Interviewer: The target is an ABM domain-containing protein from Actinomycetes: MSTSQQIRGTARITIHEGRLEEFRRLAARCVEIVRAEEPGTLEYAFYLDADGTHWLVHERYRDSAAGLEHMDNIGALMEELSQVCTMTGEVCGTPSPELRAALEAGGVTVYEPADSAW

The starting minibinder is: DEEDDEEYEGMTAEELFKKLKELRKEFSRLLKEGKEENIERMERLIEQMERVLERILEKTGNDYYVFIMYAVIKALEKQLFKLKQKLEREKQ

Predicted structure:
């Protein structure tokens, strides 16, 4: 039941030329905020390719409220991040109406649960 | 209104972001409670969030954040409308 409320996301990041150090600094600030303030963020993990030009962020939130909390907390940083990288992303889950509205306004595609086999 | 506008005009950008978060969380709490006595307060919270968001745009120029959060506020307004309909049905 609690797993059915979780929101999973992937952000795909391309660093603008010459802006890697600024991106690293902003990303570190995001990580610190999550560690300090977001007990509902269950996964917030950054991965990078060999030269650090393309990054992935895997995100997992206990529920939609936790996802919105994250957006509240990094709102000011979103503008700074947009200056140093290009981001796209997808979300899997069944977001609340307000989280869905935020995701859709941000151009994030939402994928609903279908089948799980393992 | 003008009294809210004067309050928000004096806030830094950081204070405005925090204020918006506080208003949204209060709205969500009242929505979960689902009580008729909270409807008027919830309507005022929608208006307050809109005013704070306008000030954030003025102070920061952060169009992207503002666009996203405006969509959130509209979704909250729709949820308030649904709550009002539910409460009206329960009176019948």
């Amino acid at each position: 039941m609690s797993t059915s409320q979780q929101i999973r996301g992937t952000a795909r990041i391309t660093i603008h030329e010459g802006r890697l150090e600024e991106f690293r600094r902003l990303a570190a600030r995001c990580v610190e905020i999550v560690r300090a303030e977001e007990p509902g963020t269950l996964e917030y993990a950054f991965y990078l390719d060999a030269d650090g030009t393309h990054w992935l962020v895997h995100e997992r939130y206990r529920d939609s409220a936790a996802g919105l909390e994250h957006m509240d907390n990094i709102g000011a940083l979103m503008e700074e991040l947009s200056q140093v990288c290009t981001m796209t992303g997808e979300v899997c889950g069944t977001p609340s109406p307000e989280l869905r509205a935020a995701l859709e306004a941000g151009g994030v595609t939402v994928y609903e649960p279908a089948d799980s086999a393992w | 209104d003008e009294e809210d506008d004067e309050e928000y005009e004096g806030m830094t950008a950081e204070e405005l972001f925090k204020k918006l978060k506080e208003l949204r969380k209060e709205f969500s709490r009242l929505l979960k409670e689902g009580k008729e006595e909270n409807i008027e307060r919830m309507e005022r919270l929608i208006e307050q969030m809109e005013r704070v968001l306008e000030r954030i745009l003025e102070k920061t120029g952060n169009d992207y954040y503002v666009f996203i959060m405006y969509a959130v506020i509209k979704a909250l307004e729709k949820q308030l409308f649904k709550l009002k309909q539910k409460l009206e049905r329960e009176k019948q």

Designer: Every structure and binding effect here is a computer prediction, not a measurement.

Interviewer: What does N62F+Y64Q do to the binder?

Designer: The modelled interaction gets stronger. Loop residue 62 still lies against target E79, now with a broad aromatic ring, while Q64 in helix 4 gives up the tyrosine's packing on target M78 and G106. The ring may cover that surface better, but neither mutation is tested alone. This becomes the parent sequence.

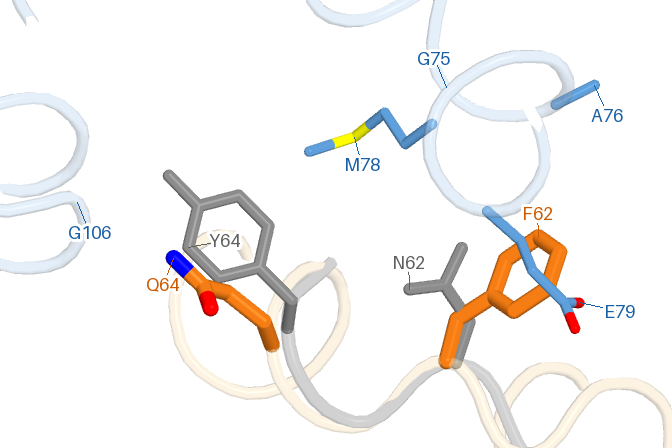
N62F+Y64Q near target G75, A76, M78, E79 and G106, with old side chains gray, new ones orange and target residues blue. Only one of the repeated predictions is pictured each time, with dashes for its possible hydrogen bonds; the discussion ignores those that don't recur across predictions.

Interviewer: What about R24Y+A75L?

Designer: It is far less likely to bind, by the model, which finds no reliable placement. Tyrosine cannot keep the salt bridge from R24, in helix 2, to target D72. Leucine may also crowd the spot where helix 4's small A75 meets target E98.

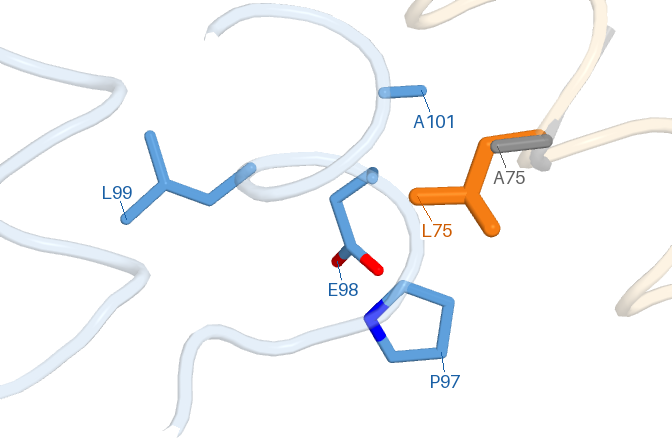
A75L, overlaid on the parent's pose, with target P97, E98, L99 and A101.

Interviewer: And K21Y+L76G?

Designer: That is predicted to diminish binding sharply. Binder Y21 still rests on target D72, but lacks the lysine's salt bridge to E69 and hydrogen bond to N73. Glycine at binder 76 hardly reaches target E98 and may loosen helix 4. The salt bridge from binder K25 to target E69 goes too.

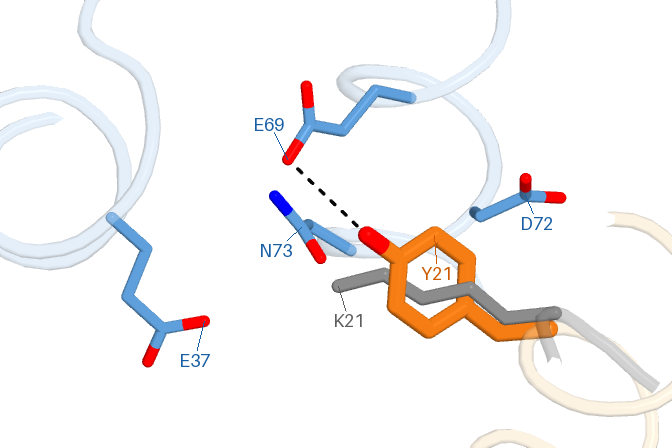
K21Y with target E37, E69, D72 and N73.

Interviewer: How does F62L+A71L fare?

Designer: It is inferior by the score. Binder L62 packs against target A76 and E79, but L71 only grazes target A101, where alanine sat snugly. Binder I68 also loses target A105 and G106, suggesting that extra bulk shifts helix 4.

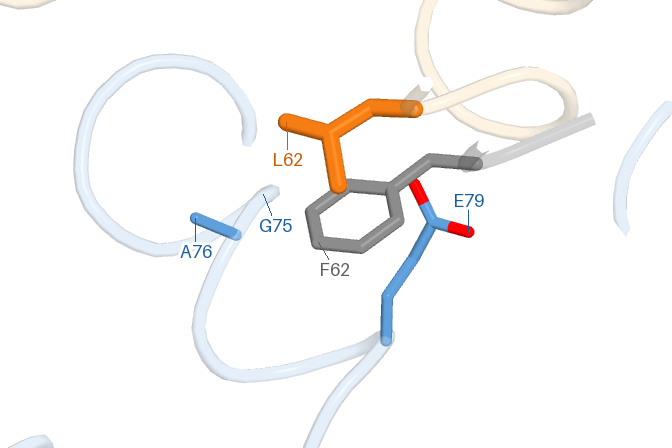
F62L with target G75, A76 and E79.

Interviewer: What happens with K25V+I68M?

Designer: The modelled interaction is essentially unchanged, so the parent sequence stays. Valine in helix 2 drops the salt bridge to target E69, while methionine covers target A102, A105 and G106 as isoleucine did. That bridge looks dispensable, unless the methionine compensates.

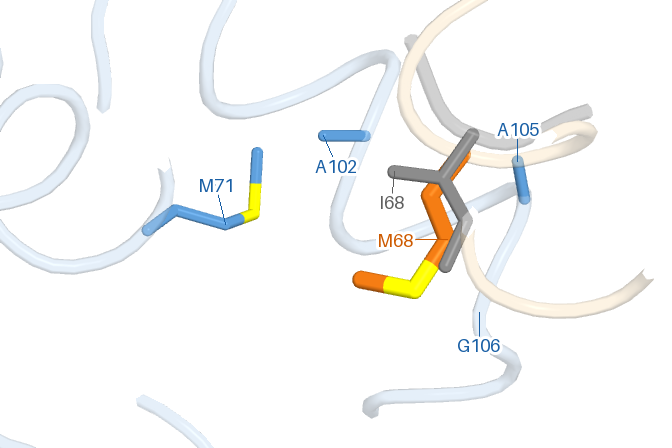
I68M with target M71, A102, A105 and G106.

Interviewer: And R24W+K25H?

Designer: By the model, binding becomes much less likely, and the binder's position is uncertain. These rings replace the positive side chains that paired with target D72 and E69. Since the previous step tolerates losing K25, I suspect R24 matters more.

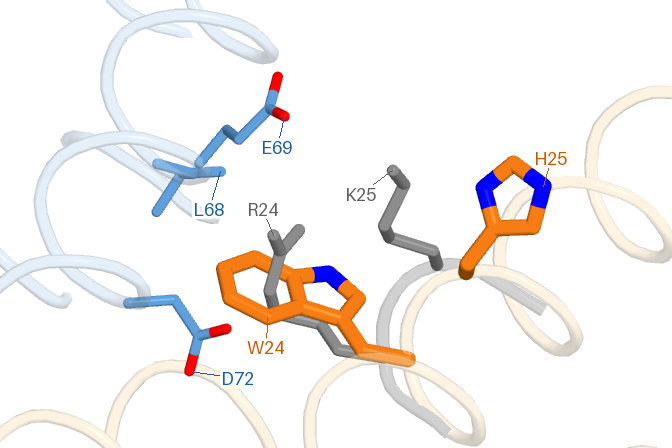
R24W+K25H with target L68, E69 and D72.

Interviewer: What does F17R+R24K give?

Designer: A far weaker modelled interaction, with no trustworthy pose. Lysine keeps the charge at binder 24, but lacks arginine's longer reach and forked tip for engaging target D72. Meanwhile, a charge replaces helix 2's F17 ring against the nonpolar target A76. Either change could be responsible.

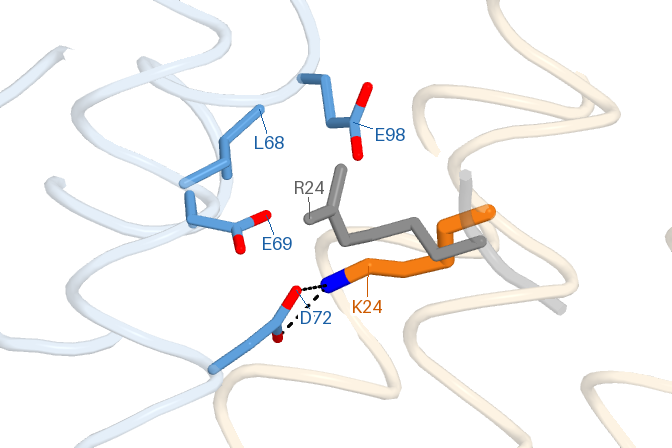
R24K with target L68, E69, D72 and E98.

Interviewer: What about R24S+A71G?

Designer: The score rates it greatly inferior, and no convincing complex emerges. Serine is short and uncharged, so it cannot form the salt bridge to target D72. Glycine removes the methyl group that binder A71 set against target A101.

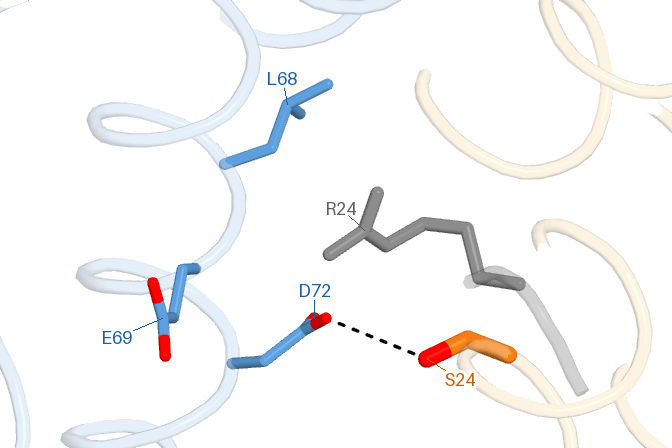
R24S with target L68, E69 and D72.

Interviewer: How about F62L+A75R?

Designer: Predicted binding diminishes greatly. Binder R75 lies on target P97 and A101, forming no salt bridge with E98, the alanine's former partner. Binder A71 loses target A101, and binder Q79 loses its hydrogen bond to E98. L62 makes the same contacts as before, so arginine's bulk may be disturbing helix 4.

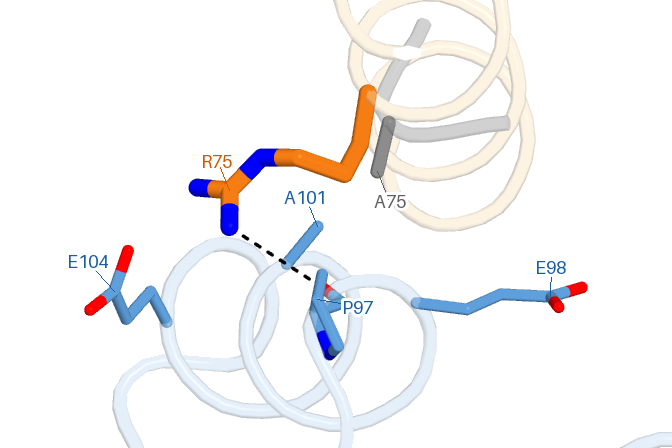
A75R with target P97, E98, A101 and E104.

Interviewer: And S28N+L76K?

Designer: The modelled interaction gets much weaker. Position 28, in helix 2, has no lasting target contact either way. Binder L76 packed on target E98, whereas lysine fails to engage it despite the opposite charge, so nonpolar packing seems more useful here. Binder K21 also loses its bridge to target E69.

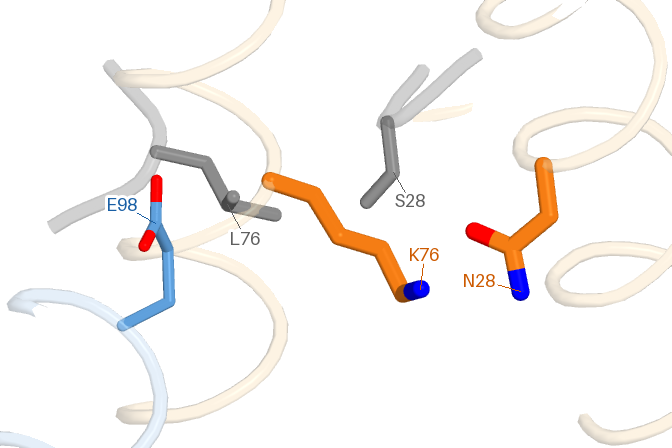
S28N+L76K with target E98.

Interviewer: What comes of F62L+V72W?

Designer: The design is far less likely to bind, by the model. Binder L62 touches target M78 and E79. W72 trades valine's contact with target A102 for L68, D72 and E98, even hydrogen bonding to E98. Yet binder A71 and Q79 come away from target A101 and P97, so the large ring may prop the helix off the surface.

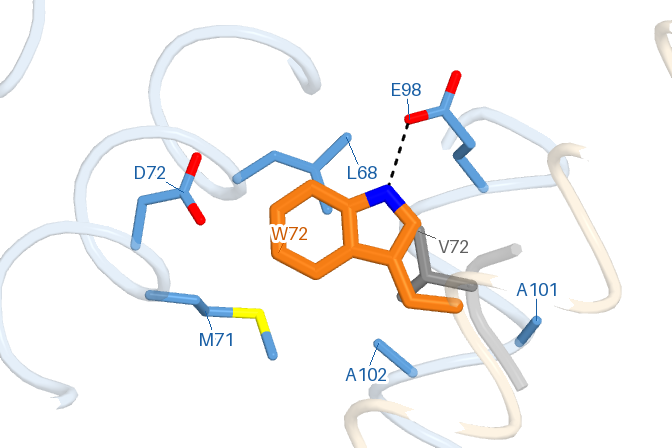
V72W with target L68, M71, D72, E98, A101 and A102.

Interviewer: What about F67K+Q79L?

Designer: This pair is predicted to boost binding. In helix 4, K67 only brushes target A105, where phenylalanine packed. L79 gives up the hydrogen bond to target E98 but stays on P97, whose nonpolar ring should suit leucine. The backbone of binder D63 and Q64 now hydrogen bonds to target E79, suggesting a better-seated helix. The credit can't be divided, and both mutations join the parent sequence.

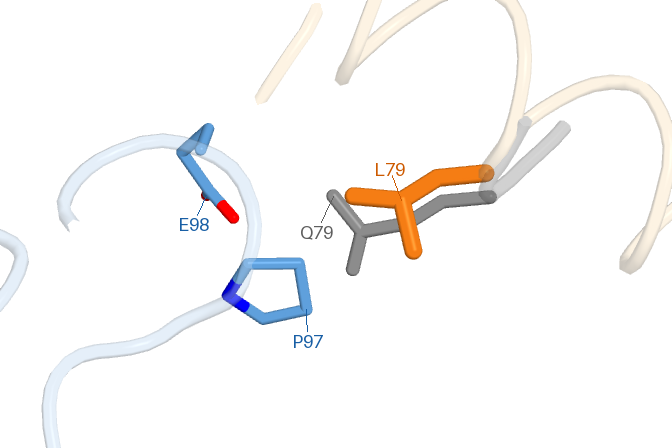
Q79L with target P97 and E98.

Interviewer: How does I68M+F81K compare with that parent sequence?

Designer: The modelled interaction weakens. Binder M68 keeps target A102, A105 and G106 and adds M71, while position 81, further along helix 4, stays off the target. However, the backbone hydrogen bonds from binder residues 63 to 65 to target E79 disappear. I68M was tolerated alongside K25V, so F81K may act indirectly, though the parent sequence also differs.

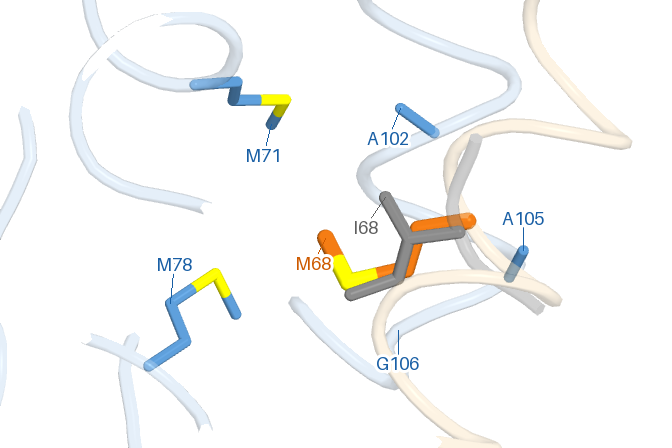
I68M with target M71, M78, A102, A105 and G106.

Interviewer: And E54A+Y70M?

Designer: By the score it is about level, and it isn't carried forward. Neither position 54 in helix 3 nor 70 in helix 4 holds a target contact, before or after. Binder D63 loses its backbone bond to target E79 at no evident cost.

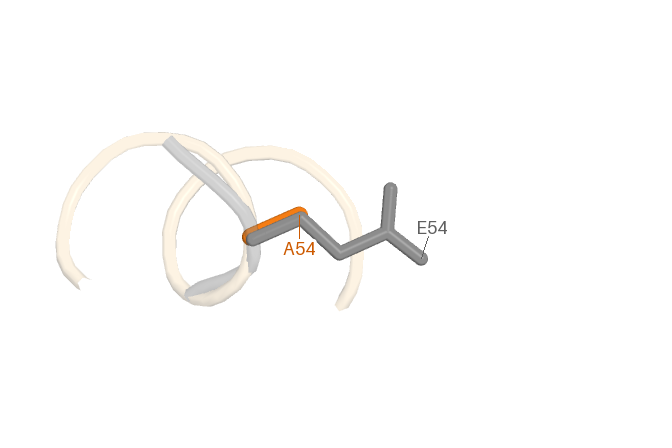
E54A, with no target residue near enough to draw.

Interviewer: What does K25R+K67V do?

Designer: It makes binding less likely, by the model. Binder R25 preserves the salt bridge to target E69, and V67 skims target A105 as lysine did. But binder K21 loses its own bridge to E69, perhaps because arginine competes for it. Binder F62 also shifts from target A76 to M78 and S82.

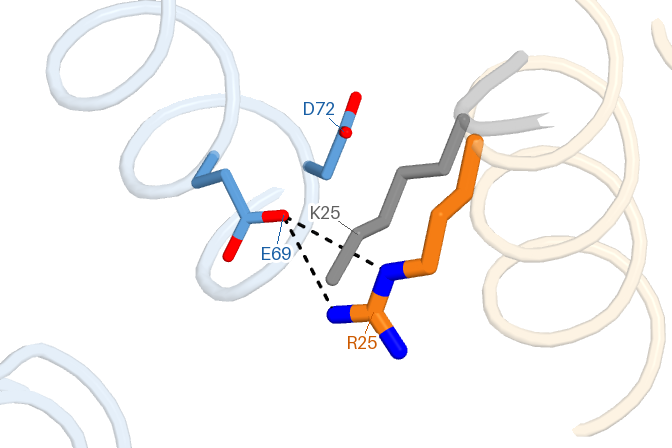
K25R with target E69 and D72.

Interviewer: How about K21Q+D63L?

Designer: It is far inferior by the score. Binder Q21 keeps the contact with target D72 and the hydrogen bond to N73, but being neutral, it loses the salt bridges to E37 and E69. Binder L63 and Q64 no longer bond to target E79 through their backbone. Aspartate often stabilizes the start of a helix, so its removal may contribute too.

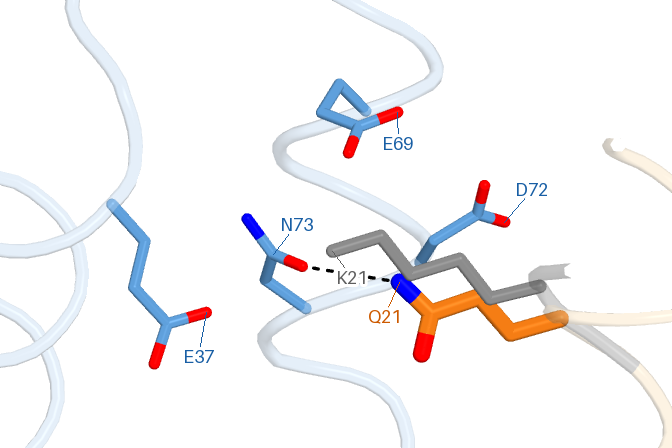
K21Q with target E37, E69, D72 and N73.

Interviewer: And R24E+Y65R?

Designer: Modelled binding is much weaker, and the pose can't be trusted. Glutamate at binder 24 would face target D72 with a like charge. Arginine at 65 removes the ring that lay on target G75, where the absence of a side chain leaves room for flat packing.

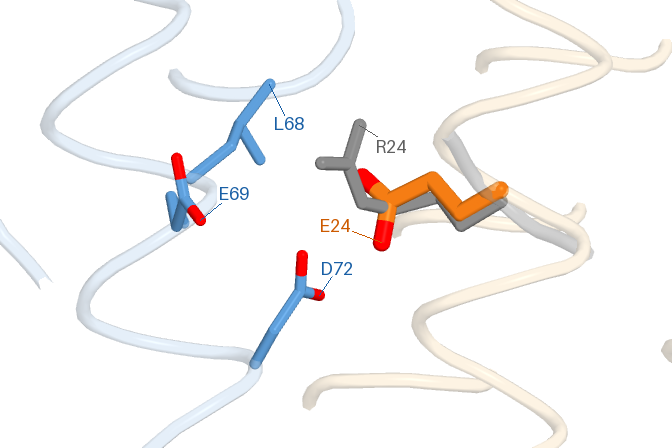
R24E, overlaid on the parent's pose, with target L68, E69 and D72.

Interviewer: What about Y65A+L76F?

Designer: These are predicted to diminish binding. Binder F76 packs on target E98 as leucine did, but A65 scarcely reaches target G75, and the backbone bonds from binder 63 to 65 to target E79 are lost. The tyrosine may help seat that end of helix 4, though its effect isn't isolated.

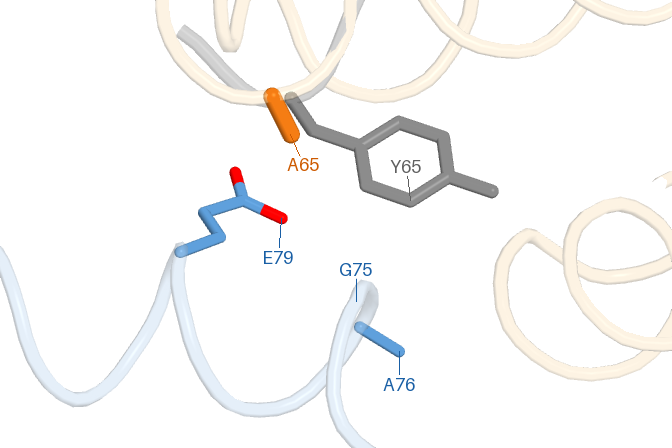
Y65A with target G75, A76 and E79.

Interviewer: Which design comes out best overall?

Designer: The one carrying N62F+Y64Q+F67K+Q79L. It is far superior to the start by the score, and its interface is predicted with confidence.

Its sequence is: DEEDDEEYEGMTAEELFKKLKELRKEFSRLLKEGKEENIERMERLIEQMERVLERILEKTGFDQYVKIMYAVIKALEKLLFKLKQKLEREKQ

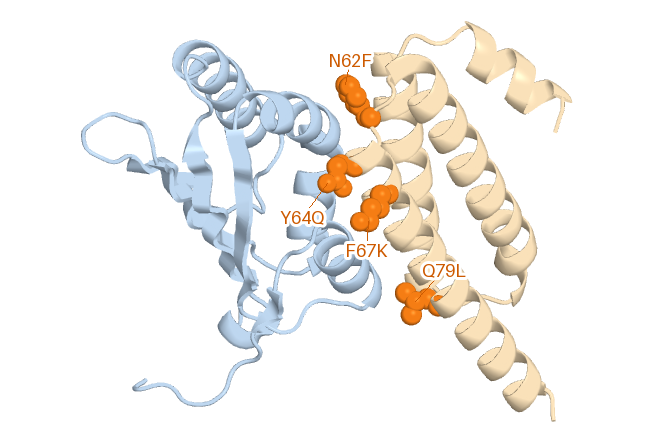
The final complex, with the target pale blue, the binder pale orange and side chains that differ from the start as orange spheres.

Interviewer: So what does this target want from a binder?

Designer: The predictions favor positive side chains on helix 2, facing the target's acidic patch: binder R24 for target D72, and binder K21 for target E37, E69 and N73. Every variant replacing either fares much worse, although each carries a second mutation. K25 appears more negotiable.

They also favor aromatic rings at binder 17, 62 and 65, over target G75, A76 and E79, with the backbone at the start of helix 4 free to hydrogen bond to E79.

Along that helix, they favor compact nonpolar residues: binder I68, A71 and V72 against target A101, A102, A105 and G106, then binder A75, L76 and L79 against target P97 and E98. They argue against extra bulk at binder 71, 72 or 75, glycine in this helix, and positive residues at 75 or 76, which fail to pair with target E98.